The target is an immunoglobulin V-set domain-containing protein from Myripristis murdjan.

Target sequence: MVVHRNHFSLSVSHYLSAGKIQVNVNKDVYQVEENSNITMEWTFTPIMPLTDLRIYFSSEYKWVYYLRDGVEQPEYRDEQFTGRVQVDKDELRKGNIRLHLSSLRTNDSGSYRCVVPTRDGVTVAKSSLKVTGK

Starting binder sequence: MTERERRALEILKKYPDMNPEEFFDYLMDKFLREMKKASPGEREELKKRFFENKEENNELFEEGKRLLER

In silico complex, binder last:
């Protein structure tokens, strides 16, 4: 209760005072078996059109996915993630950040950062992924 | 003035006309250019340095902006 009330108050107050966008972490830790698929989720309030949005994801010093002004930037992506990562732009327009990873390997485990830069600052949200061997 | 405040103002003096989004883009573009020049053996260290420094550099840039507003 206290955390929920504080989170609600801080969301409105923090946004107005700090000028950064707020990104909510839906789940701190994901655990799945190798060869499965996962969707990591965050949420934000979409006050800008997709053509003004920058968002990137990284894990363990590797680029996972990068969107600049609504356009994917595949030249940054680490070869580890090539062909296995997608972000749904229609959900992104609604404020739903859904990072889809497929054919998971144990070396996909790590801390994942969802980063949203705006004119007023850079917001970072984190979740961890543990991929266990069969 | 703290050492962190001094470093923040030094970064801002180098890039006085950028907002945080533009500074972020500048760092990303610089990283890509450096990666294209790097040999395969150099790329792993370059990635490590970039990711270790990026958050602090963005934080210092934002701090510099706040200090100018005082």
């Amino acid at each position: 209760m206290v955390v929920h009330r504080n989170h609600f108050s801080l969301s409105v107050s923090h946004y107005l005072s700090a000028g950064k966008i707020q990104v909510n972490v839906n789940k701190d830790v994901y655990q799945v078996e190798e060869n499965s698929n996962i969707t990591m989720e965050w949420t934000f309030t979409p006050i800008m059109p997709l053509t003004d949005l920058r968002i990137y994801f990284s894990s363990e010093y590797k680029w996972v996915y990068y969107l600049r002004d609504g356009v994917e930037q595949p030249e940054y992506r680490d070869e580890q993630f090539t062909g296995r990562v997608q972000v749904d732009k229609d959900e992104l327009r609604k404020g739903n950040i859904r990072l889809h990873l497929s054919s998971l390997r144990t070396n996909d485990s790590g801390s994942y950062r969802c980063v949203v830069p705006t004119r007023d600052g850079v917001t970072v949200a984190k979740s961890s992924l543990k991929v266990t061997g069969k | 003035m703290t050492e962190r405040e001094r470093r923040a103002l030094e970064i801002l003096k180098k890039y006085p006309d950028m907002n945080p989004e533009e500074f972020f883009d500048y760092l990303m573009d610089k990283f890509l250019r450096e990666m294209k020049k790097a040999s395969p053996g150099e790329r792993e260290e370059l990635k490590k340095r970039f990711f270790e420094n990026k958050e602090e550099n963005n934080e210092l840039f934002e701090e510099g902006k706040r200090l100018l507003e005082r």

All structures and binding effects described here are computed predictions, and none has been measured.

The first candidate is M28Y, in the binder's second helix, where methionine lies against the target's W63, Y66 and Y76. Predicted binding is weaker than for the starting baseline. Tyrosine keeps W63 and Y66 but gives up Y76, which binder M35 now touches. A flexible chain probably fits among these rings better than another rigid ring does.

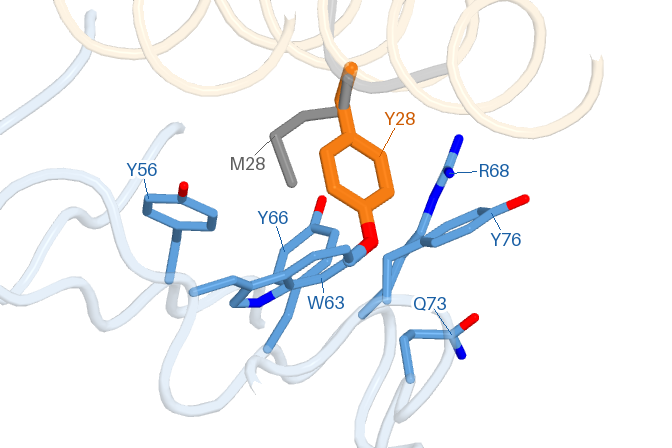
M28Y near target W63, Y66 and Y76, with the old side chain gray, the new one orange and target residues blue. In every panel, a dashed line is a polar contact in that particular model; the discussion ignores those that don't recur across predictions.

D29P replaces the neighboring aspartate, which forms a salt bridge with target R68. Predicted binding is far weaker, and the complex cannot be modelled reliably. Proline removes the charge and lacks the backbone NH that a helix needs, so either effect could be responsible.

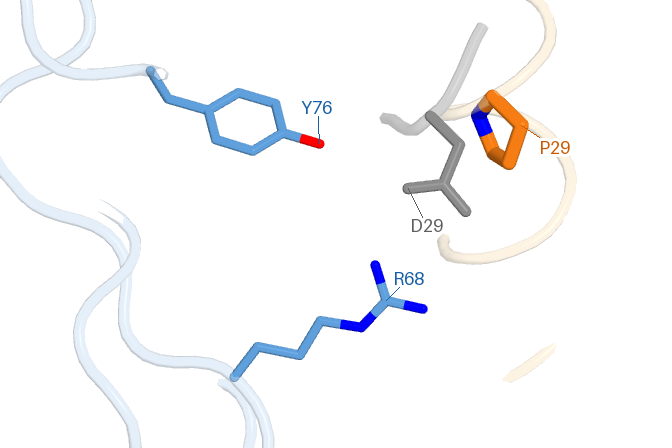
D29P laid onto the baseline pose, with target R68 and Y76.

E21L changes a helix 2 glutamate that pairs with target R54, touches T118 and makes a backbone hydrogen bond to it. Predicted binding strengthens, and this becomes the baseline. Leucine gives up the salt bridge but keeps the hydrogen bond, still touches R54 and T118, and adds P117 and R119. Covering the proline and the nonpolar parts of the arginines appears to be worth more than the ion pair.

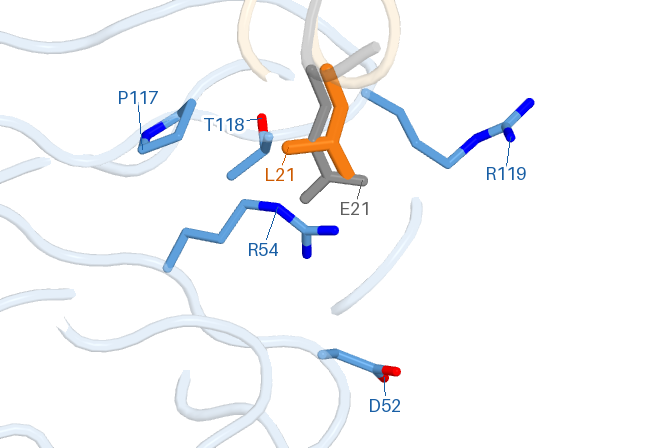
E21L among target D52, R54, P117, T118 and R119.

F50L/F51Y alters adjacent rings in helix 3. F50 touches target W63, while F51 sits against S58, Y61, K62 and W63. The pair weakens predicted binding. L50 retains W63, but Y51 moves to target E60, Y61 and R113, and the binder settles differently, with its F24 losing target R54, Y56 and Y66. The added hydroxyl may not suit the original site, though the smaller leucine could also contribute.

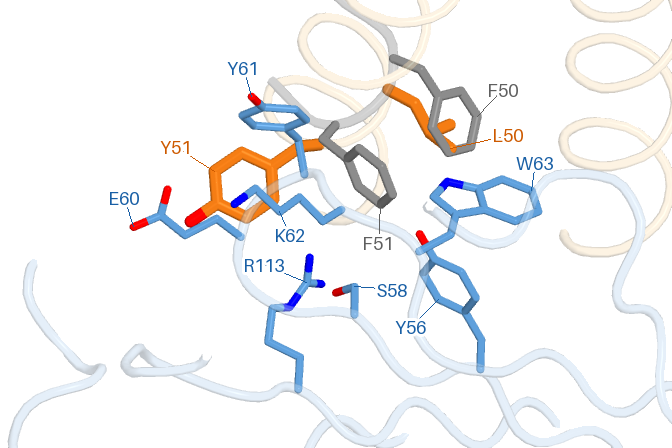
F50L/F51Y with target Y56, S58, E60, Y61, K62, W63 and R113.

F31T shrinks a helix 2 residue that contacts target W63 and Y76. Predicted binding is essentially unchanged, and the mutation is not kept. Threonine still reaches both rings, and binder M35 and K47 join it at W63 as M28 leaves. Neighbors seem able to compensate for the missing bulk.

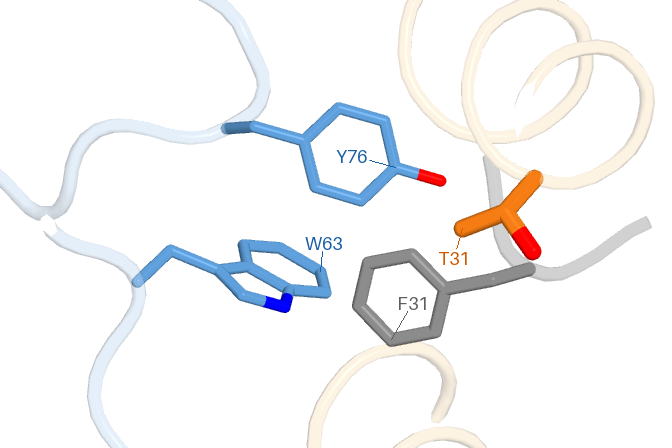
F31T beside target W63 and Y76.

R33E reverses the charge of a helix 2 residue with no consistent contact to the target. The result is much weaker predicted binding. Glutamate makes no lasting contact either, yet binder F24 loses target R54, and binder E62 loses K20 and G121. Local contacts do not explain the drop, and disturbed charge interactions within the binder are only a guess.

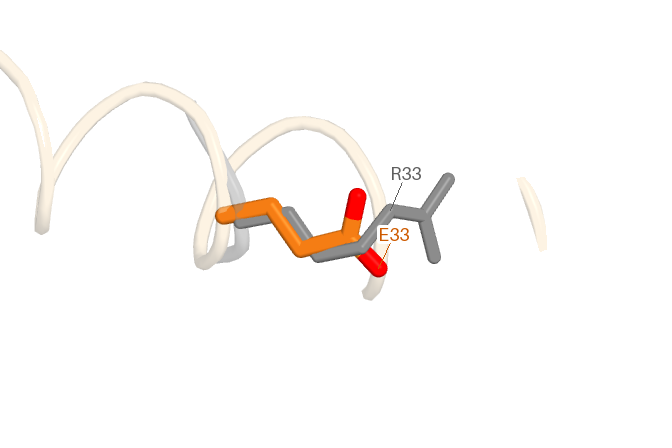
R33E, with no target residue close enough to draw.

K36Q/E55H combines a helix 2 lysine that stays clear of the target with a helix 3 glutamate that bridges to target R113. Predicted binding comes out weaker. Q36 remains off the interface, and H55 touches target V124 without replacing the salt bridge. The lost charge pair is a plausible cause, but the mutations are not separated.

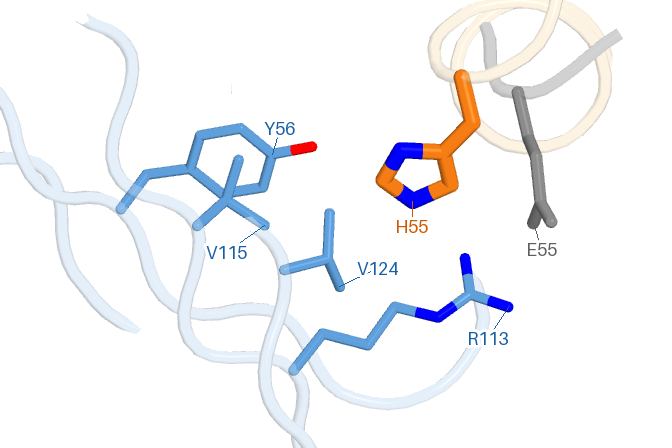
E55H with target Y56, R113, V115 and V124.

L21E/N58I restores glutamate where leucine covers target R54 and P117 through R119, and changes a helix 3 asparagine resting on target V122. This candidate is predicted to bind more weakly than the baseline. E21 regains its salt bridge but loses P117 and R119, while I58 stays on V122. Undoing the earlier gain could account for the result without any harm from isoleucine.

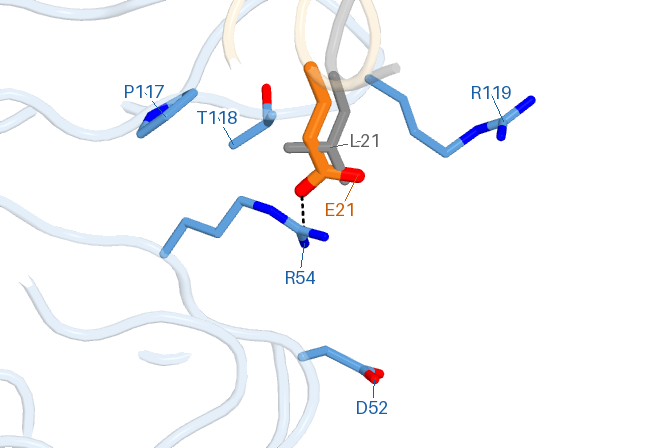
L21E with target D52, R54, P117, T118 and R119.

L21E/L32I pairs the same reversion with a change to a helix 2 leucine that touches target E75 and Y76. Again, predicted binding weakens. I32 keeps only Y76, and E21 bridges to R54 but also lies close to the target's negatively charged D52. That repulsion suggests another reason leucine suits position 21, although the isoleucine may share the cost.

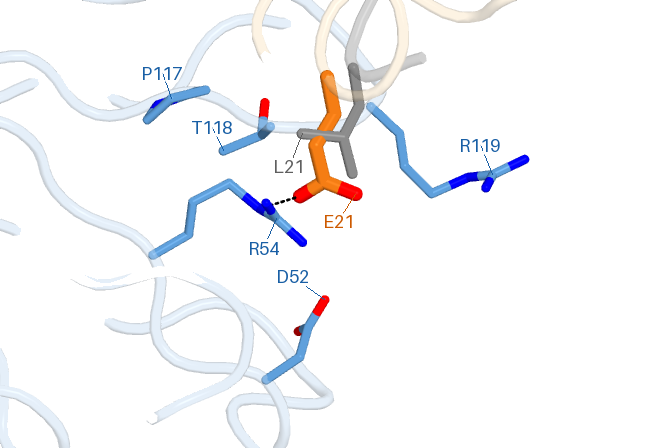
L21E in this double mutant, with target D52, R54, P117, T118 and R119.

D25W/F51L replaces a helix 2 aspartate that bridges to target R54 and R68, along with the ring against target S58 and Y61 through W63. Predicted binding falls sharply, and no dependable binding arrangement emerges. Tryptophan puts uncharged bulk beside the arginines, and leucine removes a broad aromatic surface. Either might be enough.

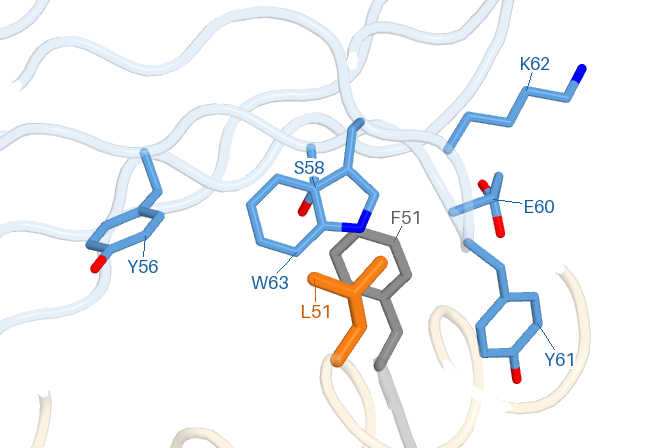
F51L with target Y56, S58, E60, Y61, K62 and W63.

F31L/K47F changes the ring on target W63 and Y76 and a helix 3 lysine paired with target D78. Predicted binding is far weaker. F47 meets target Y61, W63 and R113, L31 loses consistent contact, and the binder is displaced, breaking the backbone hydrogen bond between its L21 and target T118. Since position 31 tolerates threonine, trading the salt bridge for a bulky ring is the likelier problem, though that remains an inference.

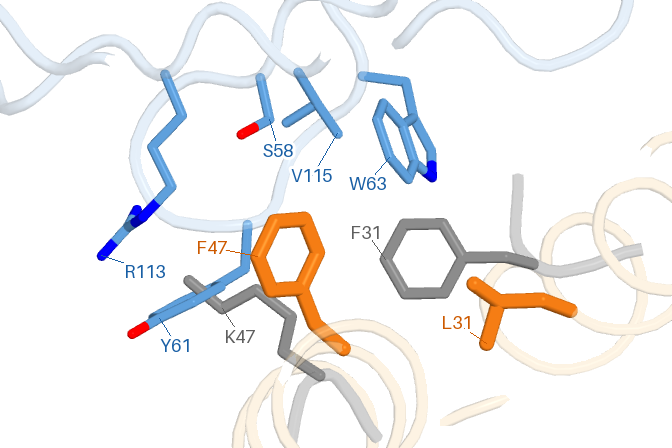
F31L/K47F with the old binder laid onto the new pose, near target S58, Y61, W63, R113 and V115.

F51P acts alone on the phenylalanine that meets target S58, Y61, K62 and W63. Predicted binding weakens greatly, leaving the binder's placement uncertain. Proline both removes the ring and probably distorts helix 3, so this is not a clean test of the side chain.

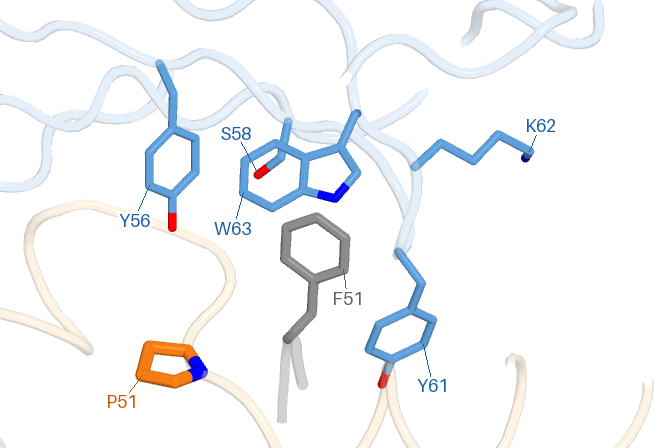
F51P laid onto the baseline pose, with target Y56, S58, Y61, K62 and W63.

N19A/N58L replaces a loop asparagine just before helix 2, touching target R119, and the asparagine on target V122. Much weaker predicted binding follows. Both new residues keep those partners, while binder P20 loses target D120 and binder E22 gains a salt bridge to R119. These small changes hardly explain the loss. Asparagine often caps the start of a helix, a role alanine could not fill.

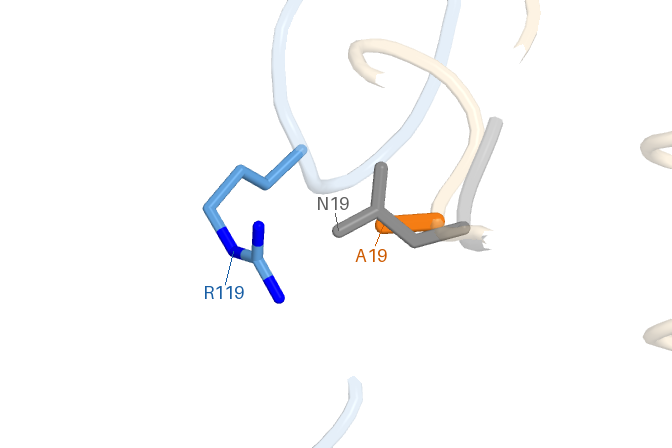
N19A beside target R119.

F31I/E62F changes the ring on target W63 and Y76, plus a helix 3 glutamate that bridges to target K20, touches G121 and hydrogen bonds to the V122 backbone. Predicted binding stays about level, and the baseline stands. The binder repositions, with I31 on W63 and F62 against target Y15 and L16. New hydrophobic contact may offset the lost polar interactions, which include binder E55's bridge to target R113.

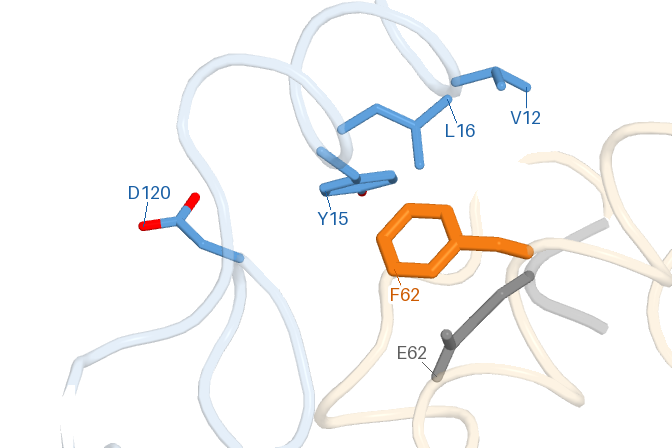
E62F with the old binder laid onto the new pose, near target V12, Y15, L16 and D120.

F31T/K54F revisits threonine at the position touching target W63 and Y76, and replaces a helix 3 lysine lying against target Y56. Predicted binding is stronger, and both mutations join E21L in the baseline. T31 touches W63, as do binder M35 and K47, while F54 and binder F50 meet Y56. F31T alone makes little difference, so the gain probably comes from K54F, at least alongside threonine. A phenyl ring offers the tyrosine a broader nonpolar surface than lysine does.

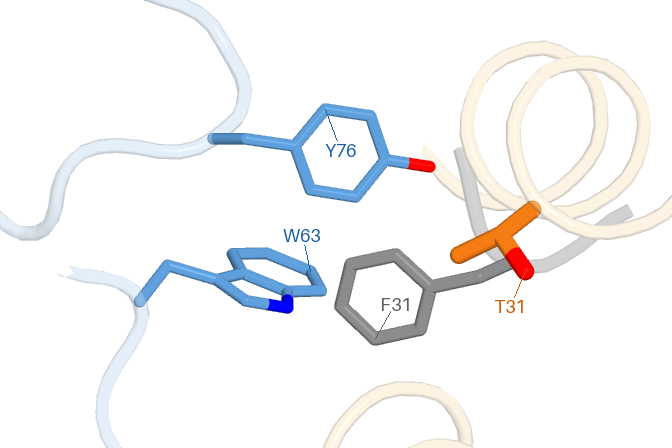
F31T in this double mutant, with target W63 and Y76.

E52D shortens a helix 3 glutamate that touches target Y61. There is no clear change in predicted binding, so it is set aside. The binder's new aspartate hydrogen bonds to Y61, suggesting that either acid can serve here.

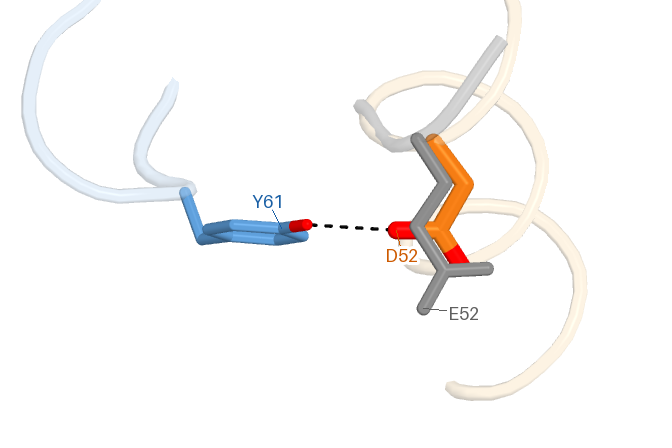
E52D beside target Y61.

E52D/E69A repeats that change next to target Y61 and removes a glutamate near the binder's C-terminus that has no regular target partner. Predicted binding again matches the baseline, which is retained. The aspartate touches and hydrogen bonds to Y61, and A69 stays away from the target, consistent with a minor role for that side chain.

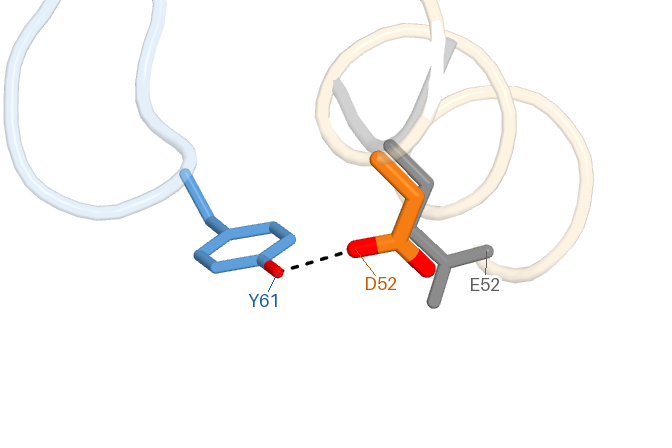
E52D in this double mutant, with target Y61.

N58L alone replaces the asparagine on target V122. Predicted binding holds steady, and the mutation is not adopted. Leucine keeps the same contact, with no evident benefit from being more hydrophobic. This points toward N19A as the main cause of the earlier N19A/N58L loss, although the baseline has since changed.

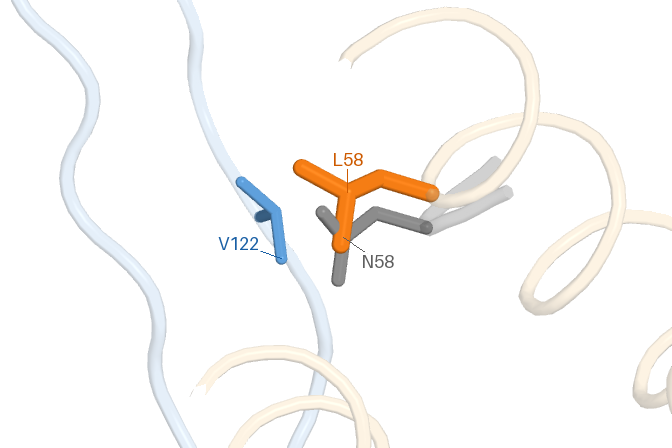
N58L beside target V122.

The best design is E21L/F31T/K54F, with a confidently modelled interface and far stronger predicted binding than the start.

Final binder sequence: MTERERRALEILKKYPDMNPLEFFDYLMDKTLREMKKASPGEREELKKRFFENFEENNELFEEGKRLLER

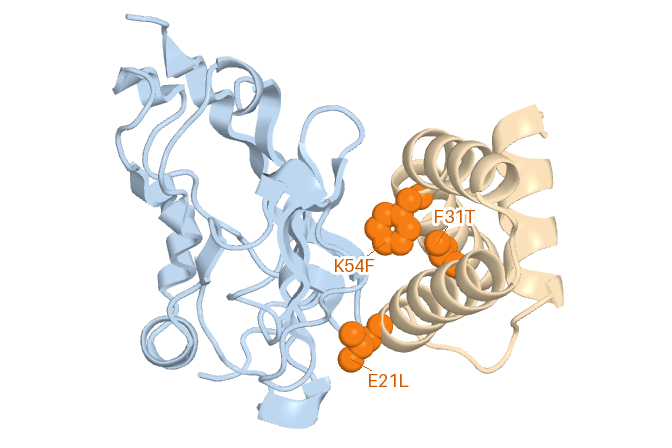
The final complex, with the target pale blue, the binder pale orange and the side chains that differ from the start as orange spheres.

The predictions favor a binder whose two helices cover the target's exposed aromatic and nonpolar surface. The clearest preferences are leucine at binder position 21, against target R54 and P117 through R119, and probably phenylalanine at 54, against target Y56. Binder F24 covers target Y66, P117 and V122, flexible M28 fits among the tyrosines, and F50 and F51 meet target W63. Position 31 can be as small as threonine, 52 accepts either acid, and 58 accepts asparagine or leucine.

Around this core, the favored design keeps complementary charges: binder D25 and D29 for target R54 and R68, K47 for target D78, and E55 for target R113. Much of that support comes from paired mutations, and binder E62's bridge to target K20 may be exchangeable for hydrophobic contact. The predictions argue against proline within these helices, glutamate at 21, tyrosine at 28 and, less certainly, replacing F51 or N19. They also disfavor reversing the charge of binder R33, even though it makes no lasting contact with the target.